# Mutating a nanobody against a TNase-like protein from Chloroflexota

The target is a TNase-like domain-containing protein from Chloroflexota, possibly a single domain of it.

Target sequence: MSLFIISALLVSCNDSDLVDLNLKESLDFNQIYFVERVIDGDTIELKNGDIVRYLDIDTPETVHPSKPIECFGYQASEKNKTLVEGEQVGLQVHHTTPRDKYGRVLAYVYVYRSLGDSVLVNAELVQGGFARFNDYGNPGVLSGELEELEQKAQIESVGLWGKCN

Starting nanobody, 118 residues: QVQLVESGGGLVQPGGSLRLSCVDSRSDINILNMNWYRQAPGKERELVAALYVFGYTMYADSVKGRFTISRDNAKNTVYLQMRDLKPEDTAVYYCNLKLAIKRRPDPWGQGTQVTVSS

Computed backbone of the complex, before any changes:
């Protein structure tokens, strides 16, 4: 009987101090999740209790306890609801930082639309002028694509780029 | 020009197996949705397997349990493992890789022919 199976199990039997907390949490995100509610234009709560903060983007603030509601904030929040509320989503977490210091999952969020296709919510929000590109100095793998979408939205004056000064 | 290369097709008897490969040297497959389509003579091109960028897989009903889509990130290669092949699986098979943010379809490659006959 081959011992290769035992070798794989020994990797999983390591001390919890040896398991990177970010790596362990990343392994938990390779499945489909249900959206419980939209918190803000770039933030959702999953049915499993996790809070997901959309990677590489920033929508105008609506729910920060110490900041005023920003221009286009309600529009961004409503757009996010339209995209994800009551839907199933897939997560592609940040490749090195799957959670921020508040424990929120940092991810690209995909909603299923049709067989073989999905909608990247982060991109829809930027493309429509509901969110700005912002990688906070820690870019994900799609940061270049999202920045390009922002530039197009700015040139075309869509959403916040046409409605806010 | 298409930078996808499909390979691994051929002539096989019913019940046989083939593994198709798709290589794209210009993109990291970890950021792409990956699909296999097929087109039989006189029929429309149809999706047979999908591997979403977030790791989820889906299959056409006609191939469930017989086909498996997978990827090898080290080789930047997408596979379609086909088992228990049937004459109705005869088609040209195409790989399609796309970012979830692109709405336009990429140009199709040449495809790879699979022929299942006794």
């Amino acid at each position: 009987m081959s011992l290769f199976i035992i070798s794989a199990l020994l990797v999983s039997c390591n001390d919890s101090d040896l398991v990177d907390l970010n790596l362990k949490e990343s392994l938990d995100f390779n499945q489909i999740y249900f959206v419980e509610r939209v918190i803000d234009g770039d933030t959702i709560e999953l049915k499993n209790g996790d809070i997901v903060r959309y990677l590489d983007i920033d929508t105008p603030e609506t729910v920060h306890p110490s900041k005023p509601i920003e221009c286009f904030g309600y529009q961004a929040s409503e757009k996010n609801k339209t995209l994800v509320e009551g839907e199933q989503v897939g997560l592609q977490v940040h490749h090195t930082t799957p959670r921020d210091k508040y424990g929120r999952v940092l991810a690209y969020v995909y909603v299923y639309r049709s067989l073989g296709d999905s909608v990247l919510v982060n991109a829809e929000l930027v493309q429509g002028g509901f969110a700005r590109f912002n990688d906070y100095g820690n870019p994900g793998v799609l940061s270049g694509e999202l920045e390009e979408l922002e530039q197009k939205a700015q040139i075309e004056s869509v959403g916040l780029w046409g409605k806010c000064n | 020009q298409v930078q996808l290369v499909e390979s691994g097709g051929g002539l096989v008897q019913p019940g046989g197996s083939l593994r198709l490969s798709c290589v794209d040297s210009r993109s990291d497959i970890n950021i792409l949705n990956m699909n296999w389509y097929r087109q039989a003579p006189g029929k429309e091109r149809e999706l047979v397997a999908a591997l979403y960028v977030f790791g989820y897989t889906m299959y056409a009903d006609s191939v469930k349990g017989r086909f498996t889509i997978s990827r090898d990130n080290a080789k930047n290669t997408v596979y379609l493992q086909m088992r228990d092949l049937k004459p109705e699986d005869t088609a040209v098979y195409y790989c399609n890789l796309k970012l979830a943010i692109k709405r336009r379809p990429d140009p199709w490659g040449q495809g790879t022919q699979v022929t299942v006959s006794s």

Every structure and binding effect described here comes from computational prediction, not experiment. Residues are numbered sequentially along each chain, not by an antibody scheme.

The nanobody starts with all three binding loops on the target. In CDR1, Asn30 hydrogen-bonds through its backbone to target Gln92, and Ile31 rests against target Val141 and Leu142. CDR2 covers the strands bearing target Tyr110 and Tyr112, and its Tyr52 hydrogen-bonds to the backbone of target Ser114 and Gly116. In CDR3, Lys98 forms a salt bridge with target Asp117, while Ile101 lies against target Leu120 and the helical residues Ala123, Glu145 and Leu149.

Each round mutates the parent sequence, meaning the best nanobody so far, and is compared with it.

1. Arginine in place of Tyr52 in CDR2 is predicted to destabilize the complex severely. Tyrosine lies against target Tyr112 and the stretch from Gly116 to Ser118, whereas the mutant has no reliable placement. A flexible, charged chain is probably a poor substitute here, even with target Asp117 nearby.

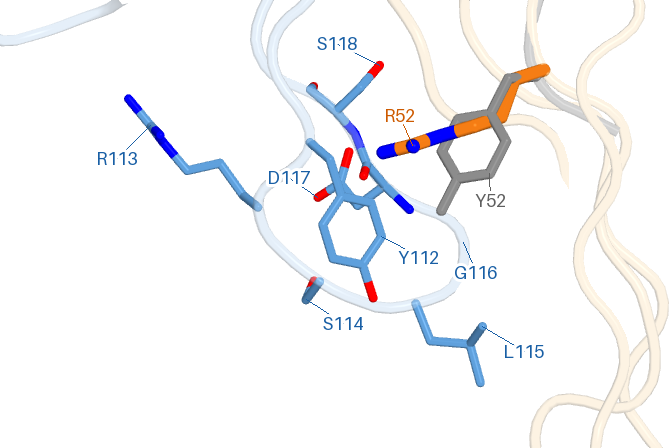
Arginine in place of Tyr52 beside target Tyr112 through Ser118, overlaid on the parent's pose, with the old side chain gray, the new one orange and target residues blue. Here and below, any dashes link polar atoms that lie close in one sampled model; the discussion ignores those that don't recur across predictions.

2. Glutamine in place of Ile31, histidine in place of Tyr52 and proline in place of Val53 are together predicted to impair binding greatly. The original residues supply nonpolar contact with target Val141, Leu142, Tyr112 and Tyr110. No dependable binding geometry emerges, and the blame cannot be divided.

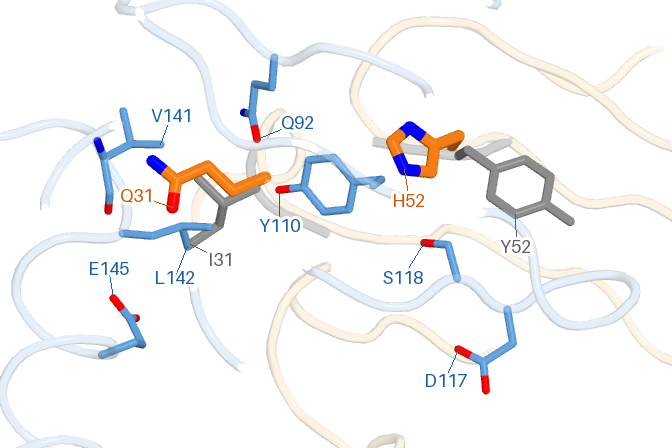
Histidine at 52 and glutamine at 31, overlaid on the parent's pose, near target Tyr110, Ser118, Val141 and Leu142.

3. With alanine in place of Ile31, tryptophan in place of Tyr52 and aspartate in place of Val53, the predicted complex is far less stable. Its arrangement is again uncertain. Shrinking one contact residue, enlarging another and putting a charge beside target Tyr110 could each contribute.

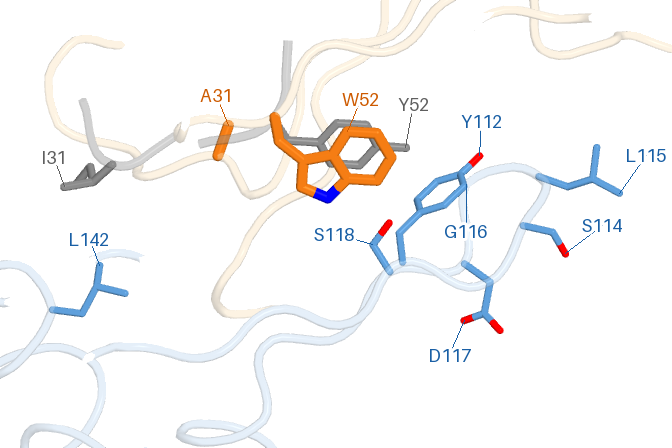
Tryptophan at 52 and alanine at 31 with target Tyr112, Gly116, Ser118 and Leu142.

4. Histidine in place of Tyr52, on its own, is predicted to impair binding. The nanobody adopts a different orientation, with histidine touching target Tyr112 and hydrogen-bonding to Ser118. That bond apparently does not repay the loss of tyrosine's wider contact and its bonds to the target backbone.

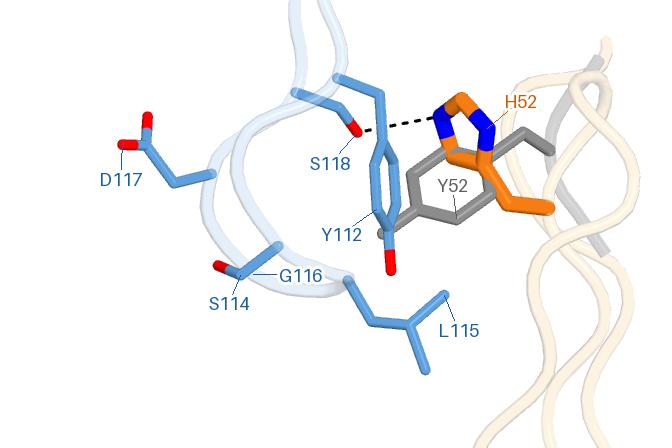
Histidine in place of Tyr52 beside target Tyr112 and Ser114 through Ser118.

5. Proline in place of Ala50 in CDR2 leaves predicted binding essentially unchanged. Alanine only grazes target Gly116, while proline meets target Leu115. As the nanobody resettles, its Ile29 and Leu32 gain contacts, but its Asn35 lets go of target Gly116. Gains and losses seem to cancel, and the parent stays.

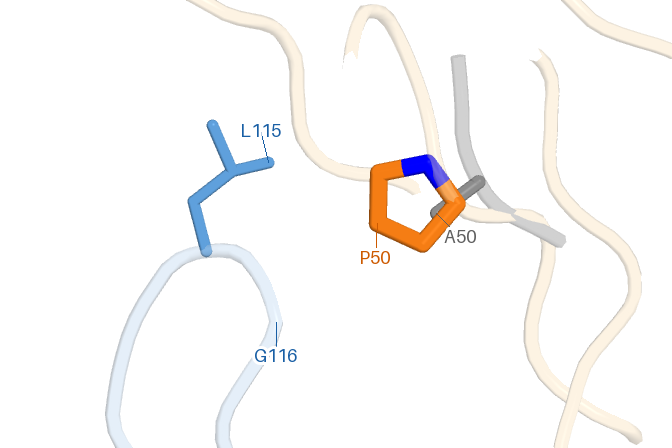
Proline in place of Ala50 next to target Leu115 and Gly116.

6. Methionine in place of Ile101 in CDR3 is predicted to destabilize the complex. It reaches target Leu142 and Leu146 but leaves Leu120, and the displaced nanobody loses the contact between its Ala100 and target Tyr110. This helical patch may suit a compact, branched side chain better than a long, flexible one.

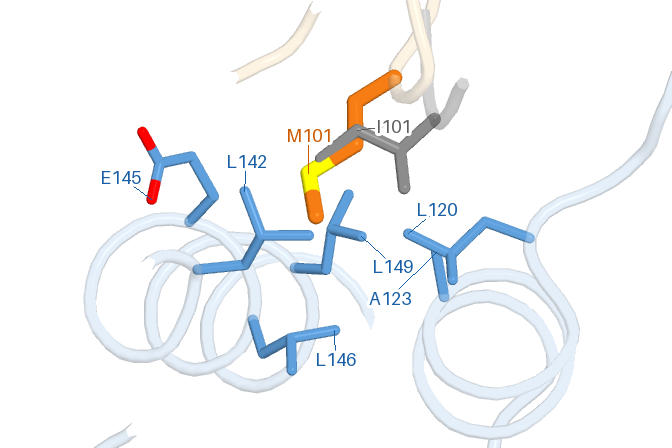
Methionine in place of Ile101 among target Leu120, Ala123, Leu142, Glu145, Leu146 and Leu149.

7. Leucine in place of Tyr52, together with phenylalanine in place of Leu99 in CDR3, is predicted to improve binding. In an adjusted pose, leucine stays against target Tyr112, Gly116 and Asp117 without tyrosine's hydrogen bonds. Phe99 just brushes target Ser118, where Leu99 had no lasting contact. Nonpolar fit may matter more at 52 than those bonds, though neither mutation is tested alone. Both enter the parent sequence.

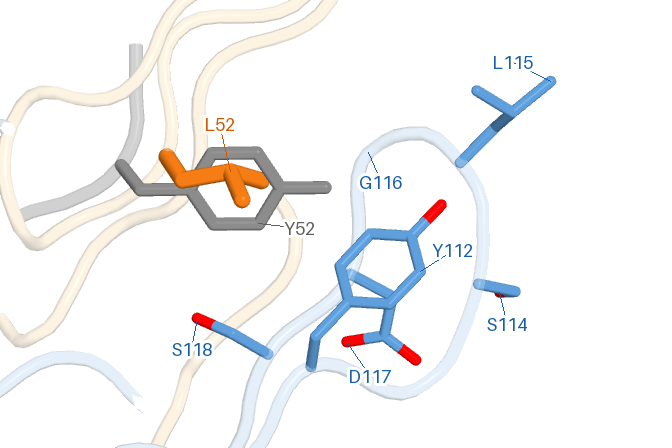
Leucine in place of Tyr52 beside target Tyr112, Gly116 and Asp117.

8. Glutamate in place of Asn33, leucine in place of Phe54 and valine in place of Ile101 are jointly predicted to stabilize the complex. Glu33, in CDR1, keeps a hydrogen bond to target Ser118 but sheds asparagine's other contacts. Leu54 trades target Ile32 for Leu91 while retaining Gly90 and Tyr110, and Val101 touches target Glu145 and Leu149. The nanobody also moves, bringing its Ile29, Asn30 and Leu32 against target Val141, Glu145 and Tyr110, respectively. The gain belongs to the set, and all three mutations are carried forward.

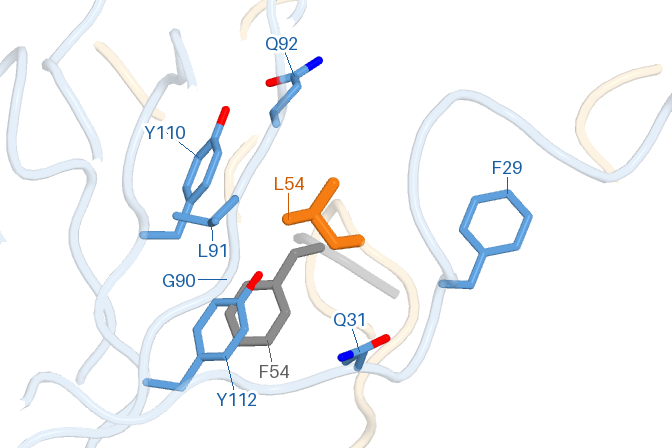
Leucine in place of Phe54 near target Gly90, Leu91, Gln92 and Tyr110.

9. Arginine in place of Leu32 in CDR1, with serine in place of Val53, is predicted to impair binding sharply. Leucine spans target Tyr110, Ser118 and Val119, but arginine keeps only Tyr110, which Ser53 hardly reaches. The salt bridge from nanobody Arg103 to target Glu145 also disappears. The face of Tyr110 probably prefers nonpolar neighbors.

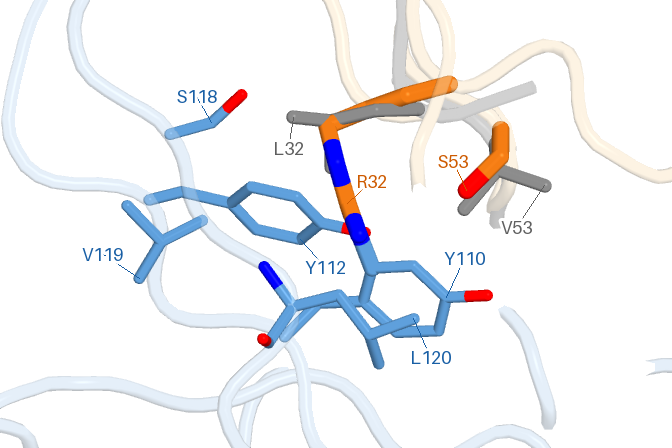
Arginine at 32 and serine at 53 around target Tyr110, Tyr112, Ser118 and Val119.

10. Restoring isoleucine in place of Val101 makes no appreciable difference to predicted binding. It adds contact with target Leu120, Ala123 and Leu146, but nanobody Asn30 and Arg103 both lose hold of target Glu145. Valine remains in the parent, although it probably did not drive the gain in round 8.

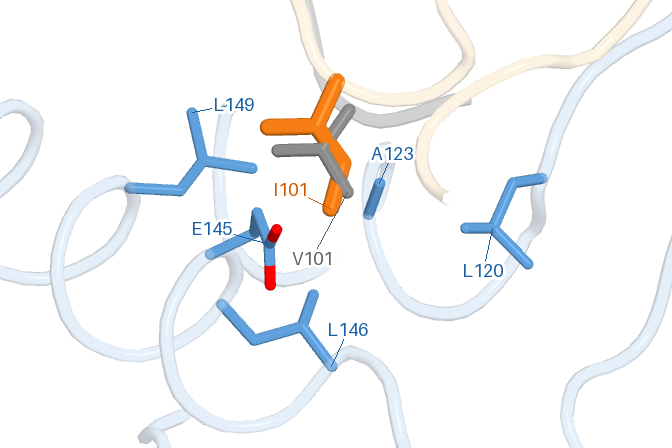
Isoleucine in place of Val101 among target Leu120, Ala123, Glu145, Leu146 and Leu149.

11. Valine in place of Ile29 in CDR1 is predicted to improve binding. The shorter side chain only skims target Val141 and Leu142, which isoleucine contacted fully, and nanobody Lys98 loses a hydrogen bond to the backbone of target Ser118. These contacts do not explain the gain. Val29 joins the parent sequence.

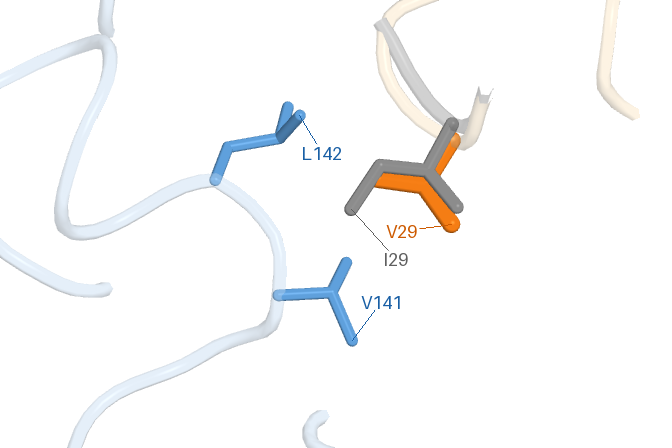
Valine in place of Ile29 near target Val141 and Leu142.

12. Histidine in place of Leu32, combined with isoleucine in place of Val101, is predicted to destabilize the complex markedly. Histidine keeps target Tyr110 and Ser118 but misses Val119, while isoleucine again reaches Leu120 and Ala123. Since Ile101 was neutral in round 10, suspicion falls on the more polar, flat ring at 32.

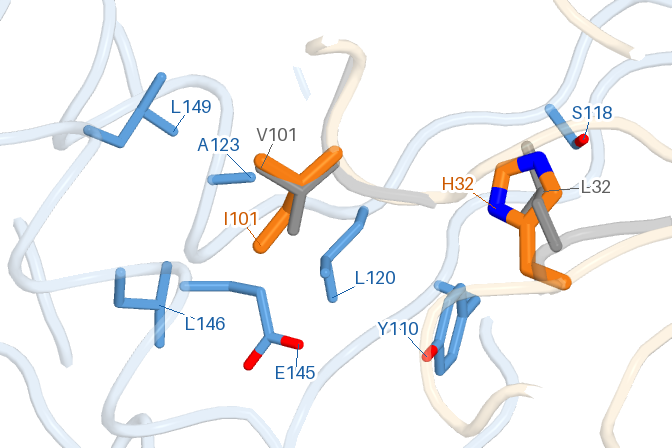
Isoleucine at 101 and histidine at 32, with the parent overlaid on the new pose, near target Tyr110, Ser118, Leu120 and Glu145.

13. Isoleucine in place of Leu52 is predicted to impair binding. Both isomers touch target Tyr112, and the mutant even gains hydrogen bonds through nanobody Val53 and Lys98. The contacts leave the loss unexplained, though branching closer to the backbone may fit this spot less well.

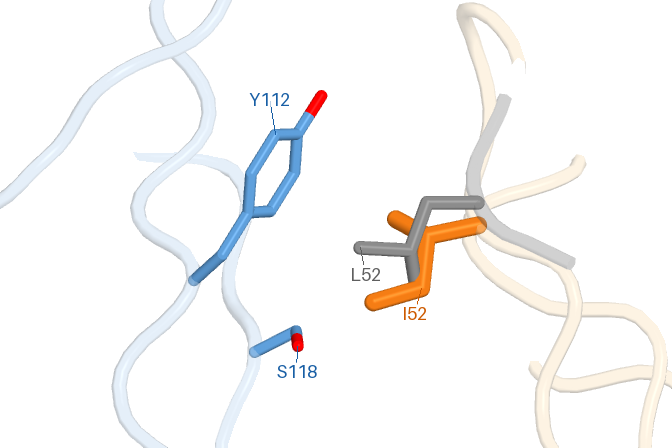
Isoleucine in place of Leu52 beside target Tyr112 and Ser118.

14. Glycine in place of Leu54 and tryptophan in place of Val101 bring a large predicted loss of stability. Glycine has no side chain to cover target Gly90, Leu91 and Gln92. Tryptophan, despite its bulk, loses target Leu146, and the repositioned nanobody gives up the salt bridge from its Arg103 to target Glu145. Either mutation could be responsible.

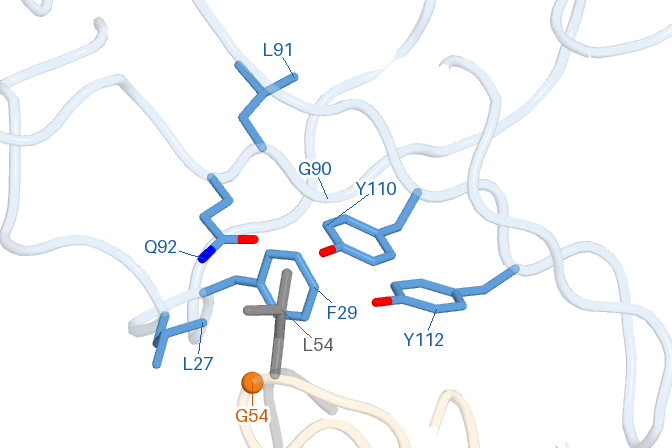
Glycine in place of Leu54 near target Leu27, Phe29, Gly90, Leu91 and Gln92.

15. Serine in place of Leu32, serine in place of Leu52 and aspartate in place of Ala100 are predicted to impair binding heavily. Ser52 still touches target Tyr112, but Ser32 and Asp100 make no lasting contact, abandoning the surface around target Tyr110, Val119 and Leu120. Small polar groups likely cover it poorly, and aspartate may also be repelled by target Glu145.

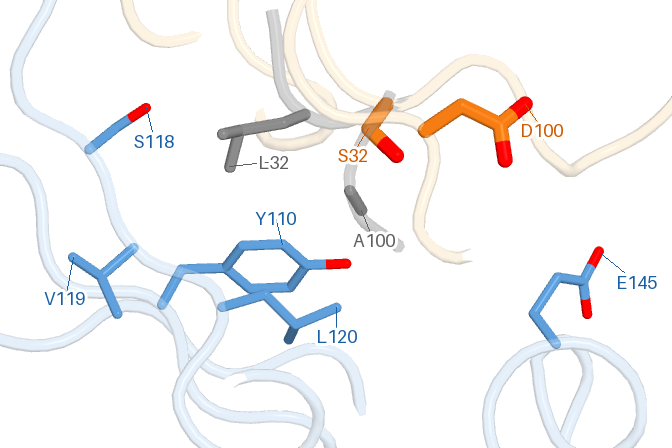
Aspartate at 100 and serine at 32 near target Tyr110, Val119, Leu120 and Glu145.

16. Returning to phenylalanine in place of Leu54 is predicted to destabilize the complex. The ring keeps target Leu91 and Gln92 and adds Tyr110, but loses Gly90. Leucine may nestle more closely against this strand, and the reversal suggests that it contributed to the gain in round 8.

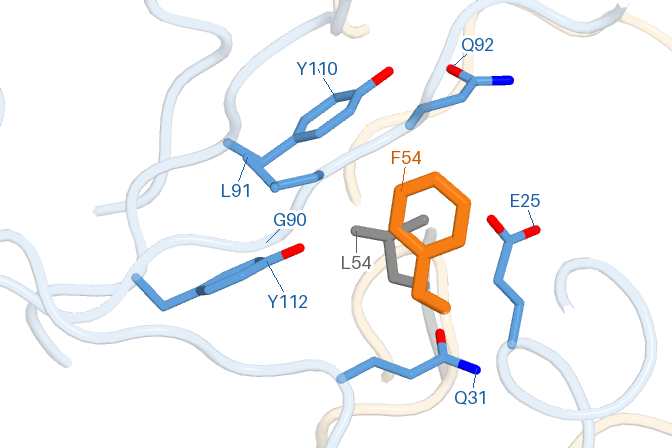
Phenylalanine in place of Leu54 near target Gly90, Leu91, Gln92 and Tyr110.

17. Leucine in place of Ala100 in CDR3 is predicted to impair binding. It extends beyond target Leu120 to Ala123, Leu142 and Glu145, but the nanobody moves and its Leu32 loses target Ser118 and Val119. The added bulk may act as a wedge, buying local contact at the expense of CDR1.

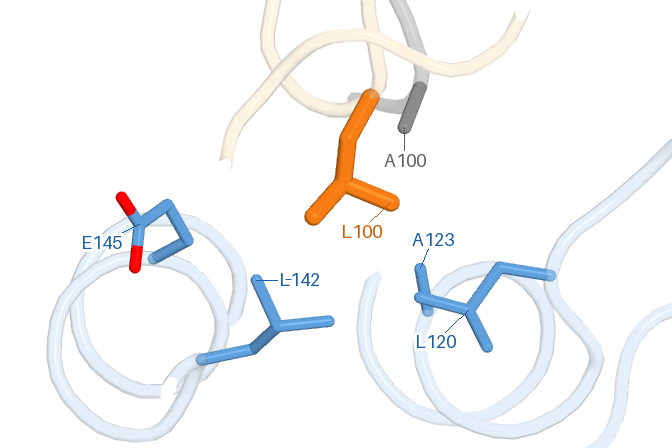
Leucine in place of Ala100, with the parent overlaid on the new pose, among target Leu120, Ala123, Leu142 and Glu145.

18. Tryptophan in place of Val53 is predicted to destabilize the complex strongly. It keeps target Tyr110 and reaches Gln92, but the neighboring Leu54 of the nanobody leaves Gln92 for target Asn30 and Tyr112. The large ring probably crowds CDR2 out of its seat.

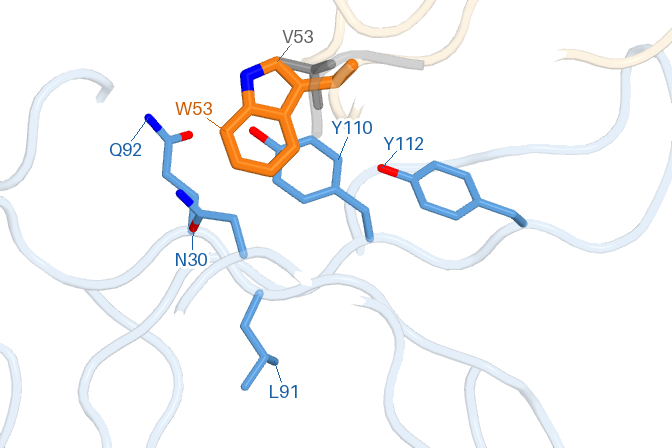
Tryptophan in place of Val53 near target Asn30, Gln92, Tyr110 and Tyr112.

The best design overall is the parent from round 11, which carries Val29, Glu33, Leu52, Leu54, Phe99 and Val101. Its interface is modelled with confidence, and it is predicted to bind far better than the starting nanobody.

Final sequence: QVQLVESGGGLVQPGGSLRLSCVDSRSDVNILEMNWYRQAPGKERELVAALLVLGYTMYADSVKGRFTISRDNAKNTVYLQMRDLKPEDTAVYYCNLKFAVKRRPDPWGQGTQVTVSS

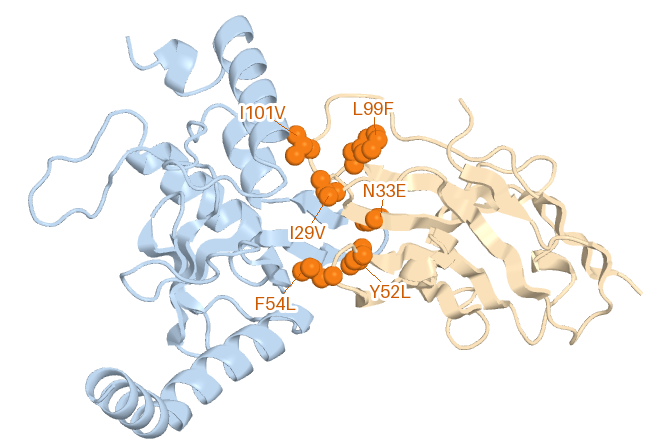
The final complex, with the target pale blue, the nanobody pale orange and the side chains that differ from the start as orange spheres.

Against this target, the predictions favor modest aliphatic side chains over the strands: nanobody Leu32 across target Tyr110, Ser118 and Val119, Leu52 on Tyr112, Val53 on Tyr110, and Leu54 along Gly90 to Gln92. Toward the helices, they favor a small alanine at nanobody position 100 over target Leu120, and valine or isoleucine at 101 against target Glu145, Leu146 and Leu149. Valine is preferred to isoleucine at 29, for unclear reasons.

Other contacts in the final model go untested individually. Nanobody Leu47, Tyr56 and Met58 cover the region around target Tyr112 and Leu115. Nanobody Glu33 hydrogen-bonds to target Ser118, Lys98 to the backbone of target Gly116, and Arg103 forms salt bridges with target Glu145 and Glu148.

The predictions argue against arginine, histidine or isoleucine at 52, and against extra bulk at 53, 54, 100 or 101. Polar or charged residues at 32, 53 and 100 also look unfavorable, though they appear only in combinations. Reaching more target residues is not enough: the favored side chains are those that fit while leaving their neighbors in place.